Tuning a minibinder against TsaE

The target is the tRNA threonylcarbamoyladenosine biosynthesis protein TsaE from Campylobacterota, or possibly one domain of it: MEVVAPLVDVESVAKSVIASVRKSAGESAVILLYGELAAGKTTLVSKIVELLGGGVATSPTFSLQQCYGAKLFHYDFYRVDFEEILSLGLIDEFEKSGWHFVEWADKELKVLLLDAGFTLFELNIEASGTKERKYRLKAIDA

The starting design is a helical minibinder of 74 residues: SKEERKEERRELLRRISRDMRKAFSSGGDKDALREFLRKYRSSKSFDSSYSPEAKALIDRFARLVERRLYALSQ

Backbone model:
């Protein structure tokens, strides 16, 4: 999936992401979000959570994880490295059934999740002119 | 099957993650870290049972334990 959309149109992008993940993933998936600071990663995840009935999302920057019901999880690893993620037992959280949205995952975490057989997607958000973003979602095969 | 192989890697991940956290919780006990490495770096562990993906998982955790052991030796 690849979409160029205005920033104000995040809901249509969120619907497209939901549809694409449902087509490929079944009940569980890990979605790694890439983009510069302020690219709109948290805004997109918040809209997805809202559309899936998870209520109003709050940023997980300080808590590392926010859970929305039993099936939606949002992570922000900006402030932690790979060793801390493993030492805190956060890798065990990805075993929970549902969708896991991960901001700021490092390369070692991605490769570990692939090696362990998790269903992975990458979602890239790039600036496209002054008021638009380019969104690209792809499934990553192990 | 492919699903069975994924579940085997998931079981390994759960076990090795737990073992590493236990070794780290020993408060700098080098013997706990060495015991982890004996379990996961033995030639028997690498020789026969593990797929390349499972060996990669083991290597990632073992490298972290090796770095911690080296740091405690400085």
């Amino acid at each position: 999936m690849e979409v160029v959309a205005p920033l104000v149109d995040v809901e249509s992008v969120a619907k497209s992401v939901i549809a694409s993940v449902r087509k490929s993933a079944g009940e569980s998936a890990v979605i790694l979000l890439y983009g510069e600071l302020a690219a709109g990663k948290t805004t997109l995840v918040s809209k997805i959570v809202e559309l899936l009935g998870g209520g109003v999302a709050t940023s997980p920057t300080f808590s590392l994880q926010q859970c929305y019901g039993a099936k939606l999880f949002h992570y922000d690893f900006y402030r932690v490295d790979f060793e801390e993620i493993l030492s805190l037992g956060l890798i065990d959280e990805f075993e929970k059934s549902g969708w896991h949205f991960v901001e700021w995952a490092d390369k070692e975490l991605k490769v570990l999740l692939l090696d362990a057989g998790f269903t992975l997607f990458e979602l890239n958000i790039e600036a496209s002119g002054t008021k638009e973003r380019k969104y690209r979602l792809k499934a990553i095969d192990a | 099957s492919k699903e069975e192989r994924k579940e085997e890697r998931r079981e390994l991940l759960r076990r090795i993650s737990r073992d590493m956290r236990k070794a780290f919780s020993s408060g700098g006990d080098k013997d706990a870290l060495r015991e982890f490495l004996r379990k996961y770096r033995s030639s028997k562990s690498f020789d026969s049972s593990y797929s390349p993906e499972a060996k990669a998982l083991i290597d990632r955790f073992a490298r972290l334990v090796e770095r911690r052991l080296y740091a405690l030796s400085q």

The site on TsaE is mostly helical. It combines hydrophobic residues (Phe82, Leu86, Ile91, Val111, Leu112, Ala116 and, on a loop, Phe118) with acidic ones (Glu83, Asp92, Glu95, Glu108 and Asp115). The binder meets it with helices 1 and 4. Below, residues numbered 82 and above belong to the target, and lower numbers to the binder.

Every structure and every effect on binding here comes from computational prediction, not measurement. Each design is made from, and compared with, the best one so far, called the working design.

Where does Arg18→Lys + Glu53→Gln stand relative to the starting design? Prediction: ahead of it. Position 18, on helix 1, has no steady contact with the target either way. Position 53, on helix 4, rests against Asp115 before and after. Removing a negative charge beside that aspartate may ease repulsion, though neither replacement is tested alone. Both enter the working design.

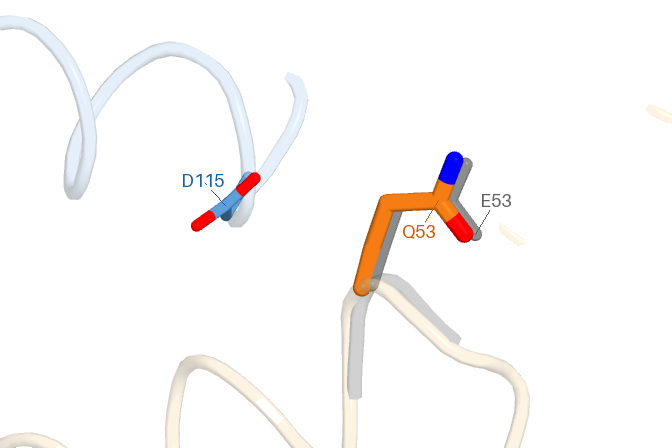
Glu53→Gln beside Asp115, with the old side chain gray, the new one orange and target residues blue. These views use one predicted model apiece and draw its polar contacts as dashes; the text counts only contacts that most of the models share.

How does Arg21→Thr + Leu64→Lys affect binding? Prediction: very negatively. Arg21 on helix 1 lies against Gly89 and forms a salt bridge with Asp92, while Leu64 on helix 4 touches Glu83 and Leu86. The variant has no reliable placement on the target. Losing the bridge and putting a charge beside Leu86 could each contribute.

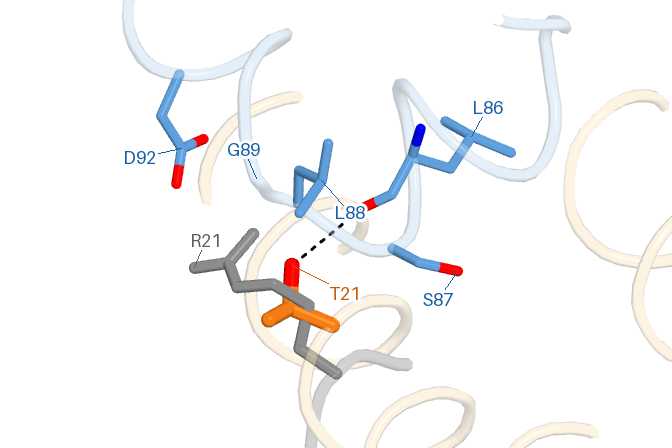
Arg21→Thr with the target's Ser87, Gly89 and Asp92.

Is Phe24→Gln + Leu57→Glu likely to harm binding? Prediction: yes, severely. Phe24 on helix 1 only grazes Ser87, but Leu57 on helix 4 nestles against Leu112, Asp115 and Ala116. No convincing complex emerges. A glutamate in this partly hydrophobic spot, next to an aspartate, is the likelier cause, though the pair cannot be separated.

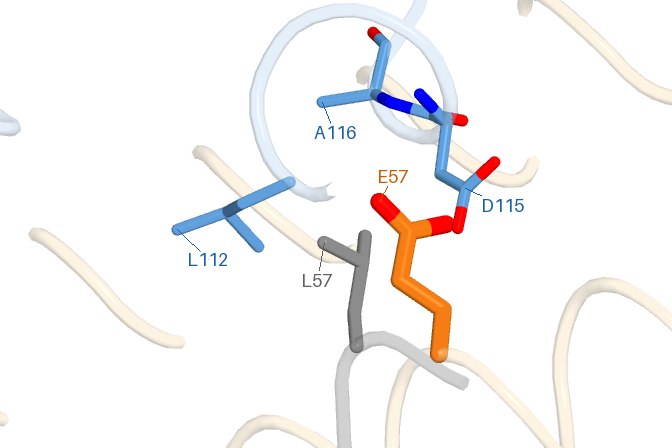
Leu57→Glu with the target's Leu112, Asp115 and Ala116.

Should Arg67→Ala be a priority when choosing binders to make? Prediction: no particular reason, as binding is about the same. Arg67 on helix 4 forms a salt bridge with Glu83, whereas alanine makes no steady contact. That bridge appears to add little, and the working design stays as it is.

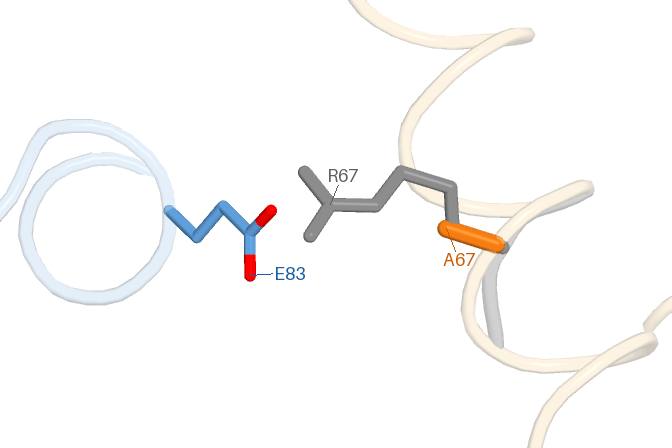
Arg67→Ala with the target's Glu83.

Where does Arg10→Glu + Arg63→His stand against the working design? Prediction: far behind. Arg10 on helix 1 pairs with Glu95 and lies against Ala116 and Phe118, while Arg63 on helix 4 has no steady partner. The variant cannot be placed with confidence. Turning the attraction to Glu95 into repulsion is the natural suspect.

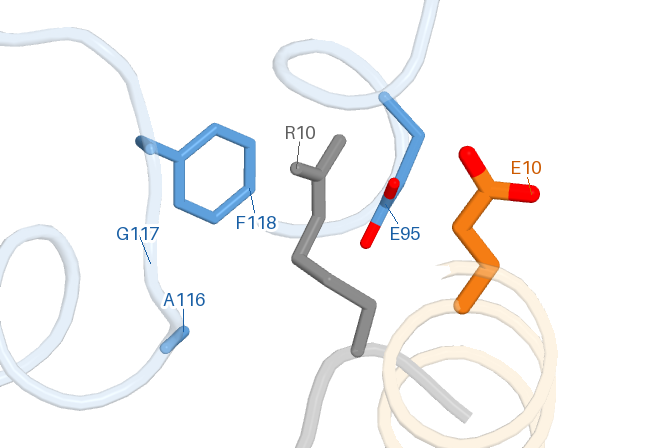
Arg10→Glu with the target's Glu95, Ala116 and Phe118.

What is the impact of Arg10→Asn alone? Prediction: strongly negative. The binding mode again becomes uncertain, this time with no charge reversal and no second replacement. Asparagine is neutral and short, so it probably supplies neither the salt bridge to Glu95 nor the long side chain that covers Ala116 and Phe118.

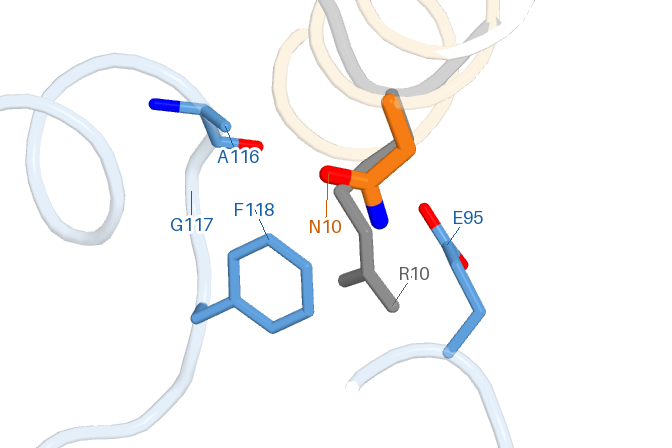
Arg10→Asn laid onto the earlier design's pose, with the target's Glu95, Ala116 and Phe118.

Is Leu57→Tyr likely to be harmful? Prediction: yes, very. Leucine fits against Leu112, Asp115 and Ala116, but tyrosine leaves no dependable arrangement of the two proteins. Its rigid ring and polar hydroxyl may be more than this space can take.

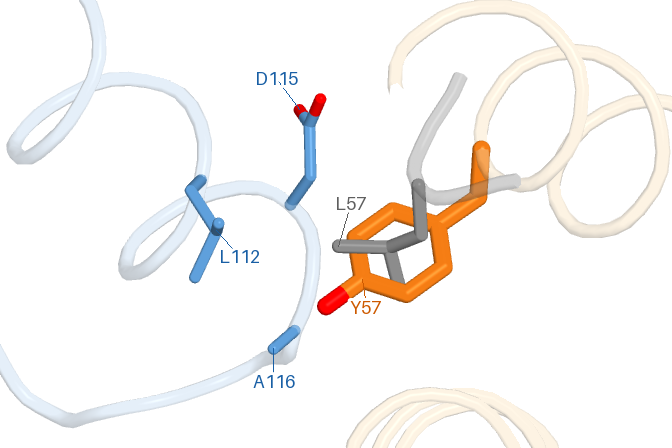
Leu57→Tyr with the target's Leu112, Asp115 and Ala116.

Does Arg14→Asn + Arg60→Ile deserve priority? Prediction: no, binding falls sharply. Arg14 on helix 1 forms a salt bridge with Glu95, which asparagine hardly reaches. Arg60 on helix 4 bridges to Asp115 and lies along Val111 and Leu112, whereas isoleucine touches Phe82 and Leu112. The new hydrophobic contact apparently cannot make up for the lost charge pairs, though each replacement's share is unknown.

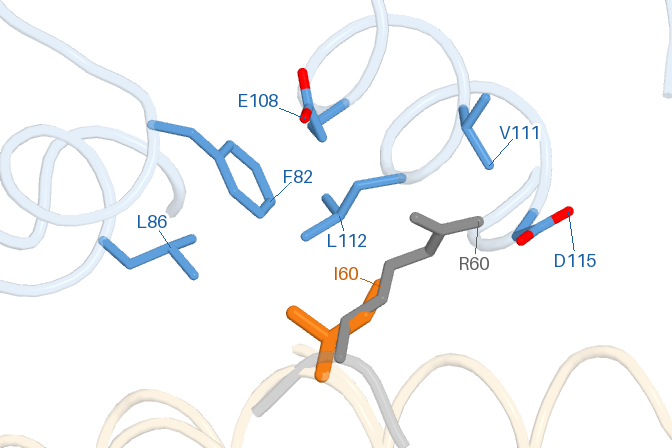
Arg60→Ile with the target's Phe82, Val111, Leu112 and Asp115.

How does Arg21→Gly compare with the working design? Prediction: it falls behind. The Asp92 salt bridge and the Gly89 contact disappear, and elsewhere Leu13 loses touch with Leu112. Glycine also tends to destabilize helices, so the cost may go beyond the missing side chain.

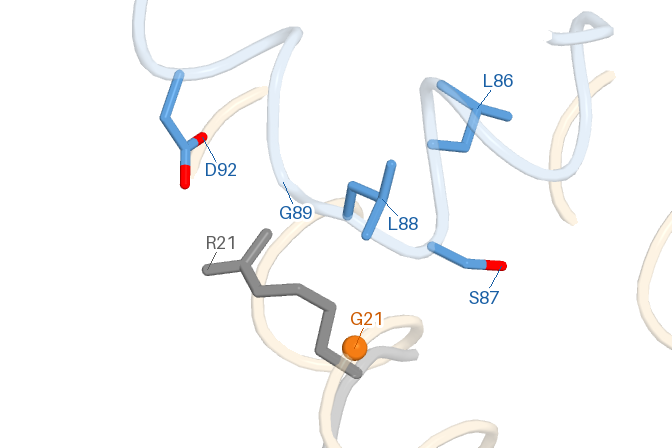
Arg21→Gly with the target's Gly89 and Asp92.

How would Arg21→Ala + Leu64→Ile affect binding? Prediction: negatively. Alanine just brushes Ser87 and gives up the Asp92 bridge. Isoleucine keeps leucine's contacts with Glu83 and Leu86 and adds Phe82. Since alanine suits a helix well, the missing arginine is a plausible cause, although Ile64 could share the blame.

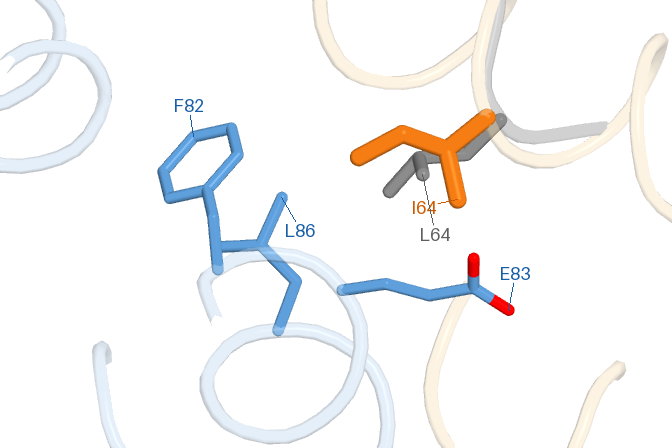
Leu64→Ile with the target's Phe82, Glu83 and Leu86.

Is Leu57→Phe likely to hurt binding? Prediction: yes. Phenylalanine still touches Asp115 and Ala116 but loses Leu112. Nearby, Gln53 parts from Asp115 and Arg60 from Leu112. The penalty is milder than with tyrosine, yet the ring seems to disturb the fit along helix 4.

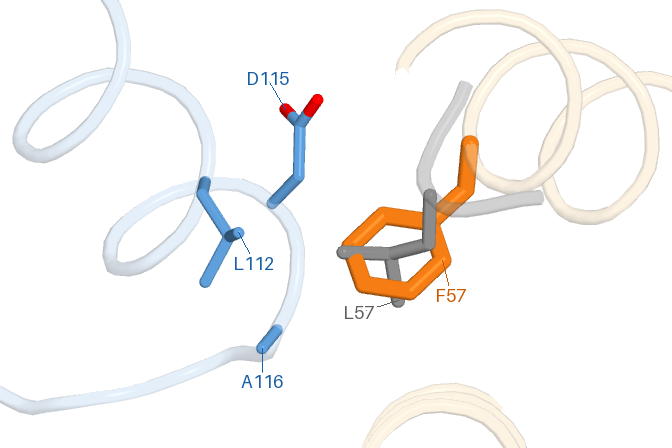
Leu57→Phe with the target's Leu112, Asp115 and Ala116.

Should Arg67→Asn be prioritized? Prediction: not especially, since binding is essentially unchanged. Like alanine, asparagine drops the Glu83 salt bridge and finds no steady contact in its place. Evidently not every charge pair in a modelled interface matters equally. The working design keeps Arg67.

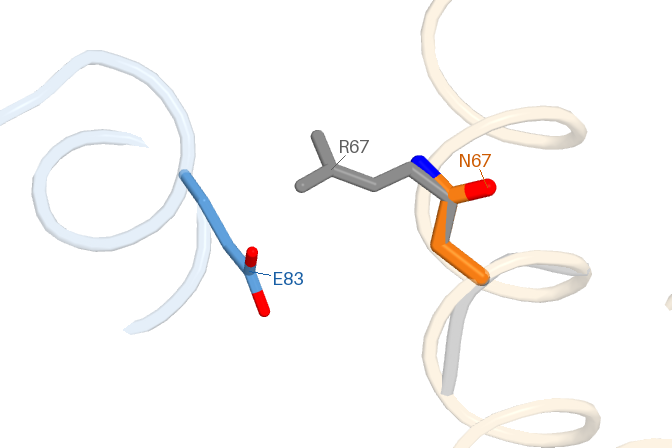
Arg67→Asn with the target's Glu83.

Where does Arg10→Lys + Leu57→Ala stand? Prediction: far behind the working design. No trustworthy complex is found. Lysine keeps the charge that faces Glu95 but lacks arginine's flat, hydrogen-bonding guanidinium group, and alanine may leave a gap against Leu112 and Ala116. Either could be responsible, so this does not settle whether lysine can serve at position 10.

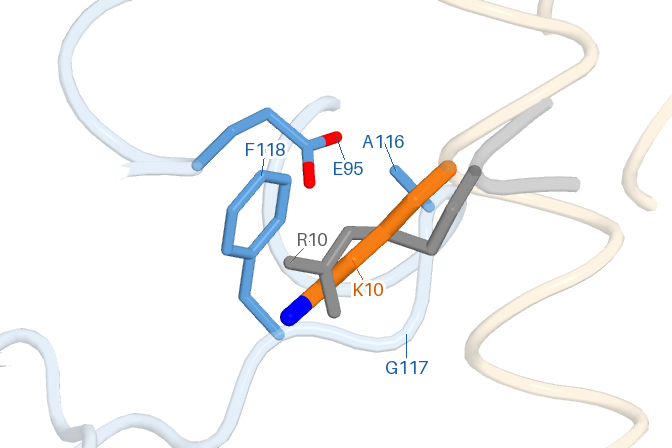
Arg10→Lys laid onto the earlier design's pose, with the target's Glu95, Ala116 and Phe118.

What is the effect of Arg9→Tyr + Phe61→Trp? Prediction: strongly negative. On helix 1, tyrosine touches Asp115 and Ala116 but lacks arginine's hydrogen bond to the Asp115 backbone. On helix 4, tryptophan meets Leu86 and Leu112 as phenylalanine does. Elsewhere, Leu13 loses Phe118, Met20 loses Leu86 and Leu57 loses Asp115, which suggests that the added bulk unseats neighboring side chains.

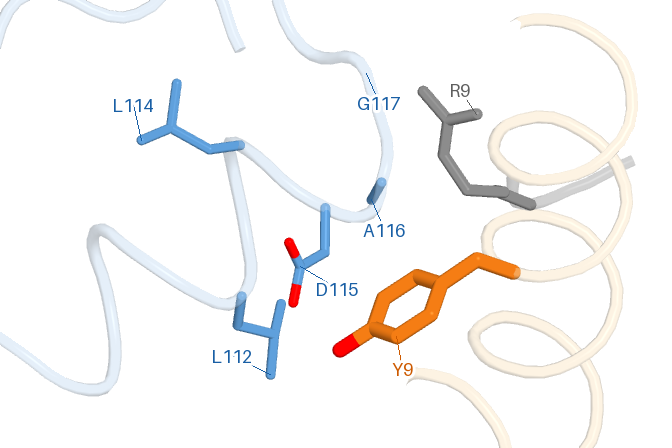
Arg9→Tyr with the target's Asp115, Ala116 and Gly117.

Is Arg10→Asp likely to be harmful? Prediction: yes, severely. The binder has no well-defined position on the target. Aspartate is probably too short to cover Ala116 and Phe118, and it presents a negative charge to Glu95, in keeping with the glutamate and asparagine designs.

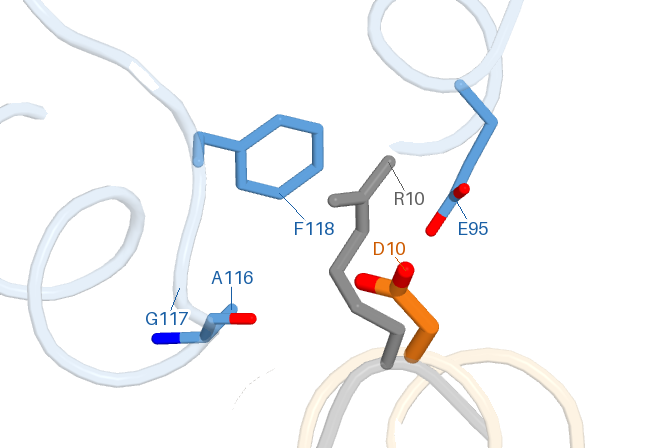
Arg10→Asp laid onto the earlier design's pose, with the target's Glu95, Ala116 and Phe118.

Does Ser45→Ala + Leu64→Val merit priority? Prediction: yes, binding rises. Position 45, on helix 3, has no steady target contact before or after. Valine retains Glu83 and Leu86 and adds Phe82, while Leu13 loses Leu112. A compact side chain may sit better here, or alanine may stabilize helix 3. Ile64 also reaches Phe82 in a design that falls behind, so that contact guarantees nothing. Both replacements join the working design.

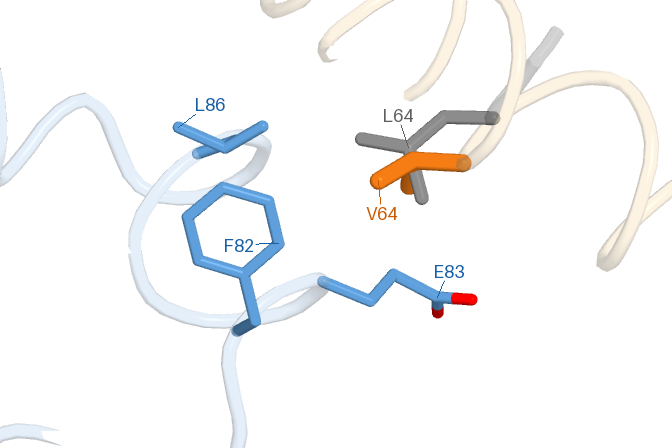
Leu64→Val with the target's Phe82, Glu83 and Leu86.

Where does Phe24→Leu + Leu57→Phe stand against this working design? Prediction: behind it. Phe24 now touches Glu83 and Ser87, and leucine keeps only Ser87. Phe57 retains all of leucine's partners this time. Arg10 gains hydrogen bonds to the Ala116 and Gly117 backbone and Arg60 reaches Phe82, but Arg9 loses Ala116, Phe61 loses Leu112 and Val64 loses Phe82. These mixed changes give no clear explanation, though the result agrees with Leu57→Phe alone.

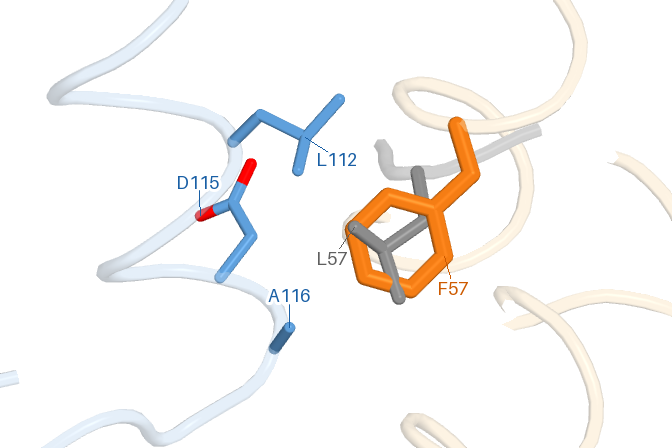
Leu57→Phe with the target's Leu112, Asp115 and Ala116.

How does Met20→Leu affect binding? Prediction: negligibly. On helix 1, leucine keeps methionine's contact with Leu86 and adds Ser87, while Arg9 slips from Ala116 and Arg14 lies less closely against Glu95. Either hydrophobic side chain seems adequate, and Met20 stays.

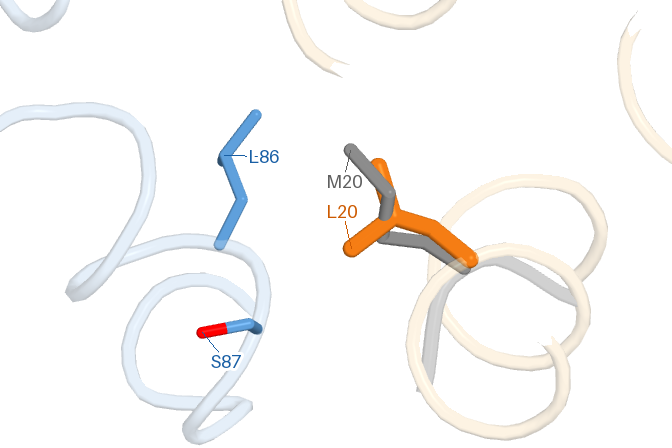
Met20→Leu with the target's Leu86 and Ser87.

Is Leu57→Ile likely to harm binding? Prediction: no, it likely helps. Isoleucine touches Leu112, Asp115 and Ala116 just as leucine does, and Arg9 loses its contact with Ala116. The contacts do not explain the gain, but branching closer to the backbone may give a better fit at the same size. The replacement is kept.

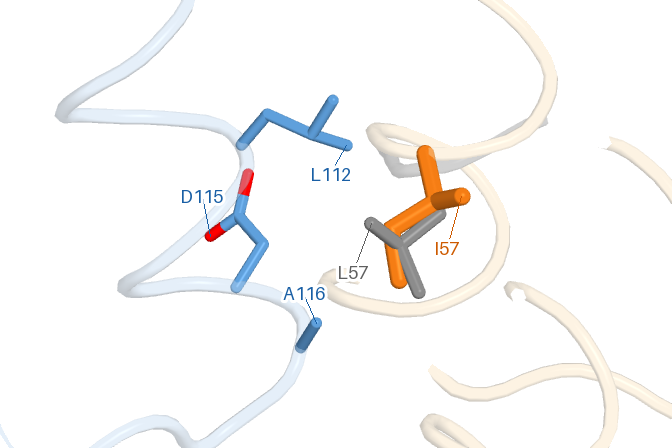
Leu57→Ile with the target's Leu112, Asp115 and Ala116.

This last design is the best overall. It carries Arg18→Lys + Ser45→Ala + Glu53→Gln + Leu57→Ile + Leu64→Val, has a confidently modelled interface, and is predicted to bind far better than the start: SKEERKEERRELLRRISKDMRKAFSSGGDKDALREFLRKYRSSKAFDSSYSPQAKAIIDRFARVVERRLYALSQ

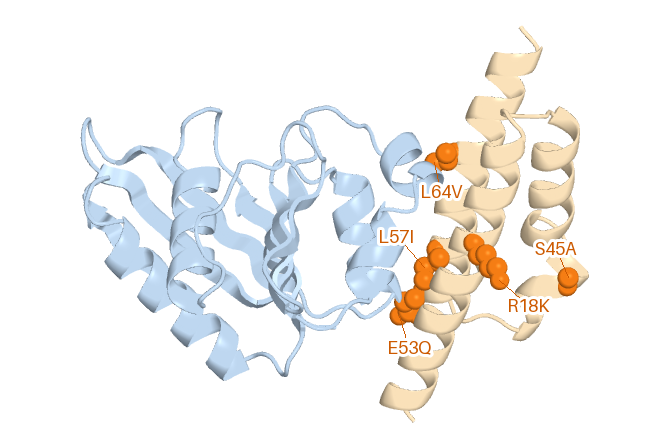
The final complex, with the target pale blue, the binder pale orange and side chains that differ from the start as orange spheres.

For this face of TsaE, the predictions favor modestly sized hydrophobic side chains flanked by arginines. Position 57 does best with isoleucine against Leu112 and Ala116. Val64 meets Phe82 and Glu83, Phe61 covers Leu86 and Leu112, and methionine or leucine serves at position 20 beside Leu86. Leu13, never varied, rests on Ile91 and Phe118.

Among the charges, the clearest cases are Arg10, facing Glu95, and Arg21, facing Asp92. Arg9, Arg14 and Arg60 also look worth keeping, as does neutral Gln53 beside Asp115, although each is changed only as part of a pair. In the final model, Arg60 bridges to Glu108 and Arg68 to Glu83, while Ser17 hydrogen-bonds to Asp92. Position 67 tolerates losing its charge.

The predictions argue against short or acidic residues at position 10, stripping the side chain from position 21, and aromatic rings at position 57. On the weaker evidence of paired replacements, they also discourage charges at positions 57 and 64 and larger rings at 9 and 61.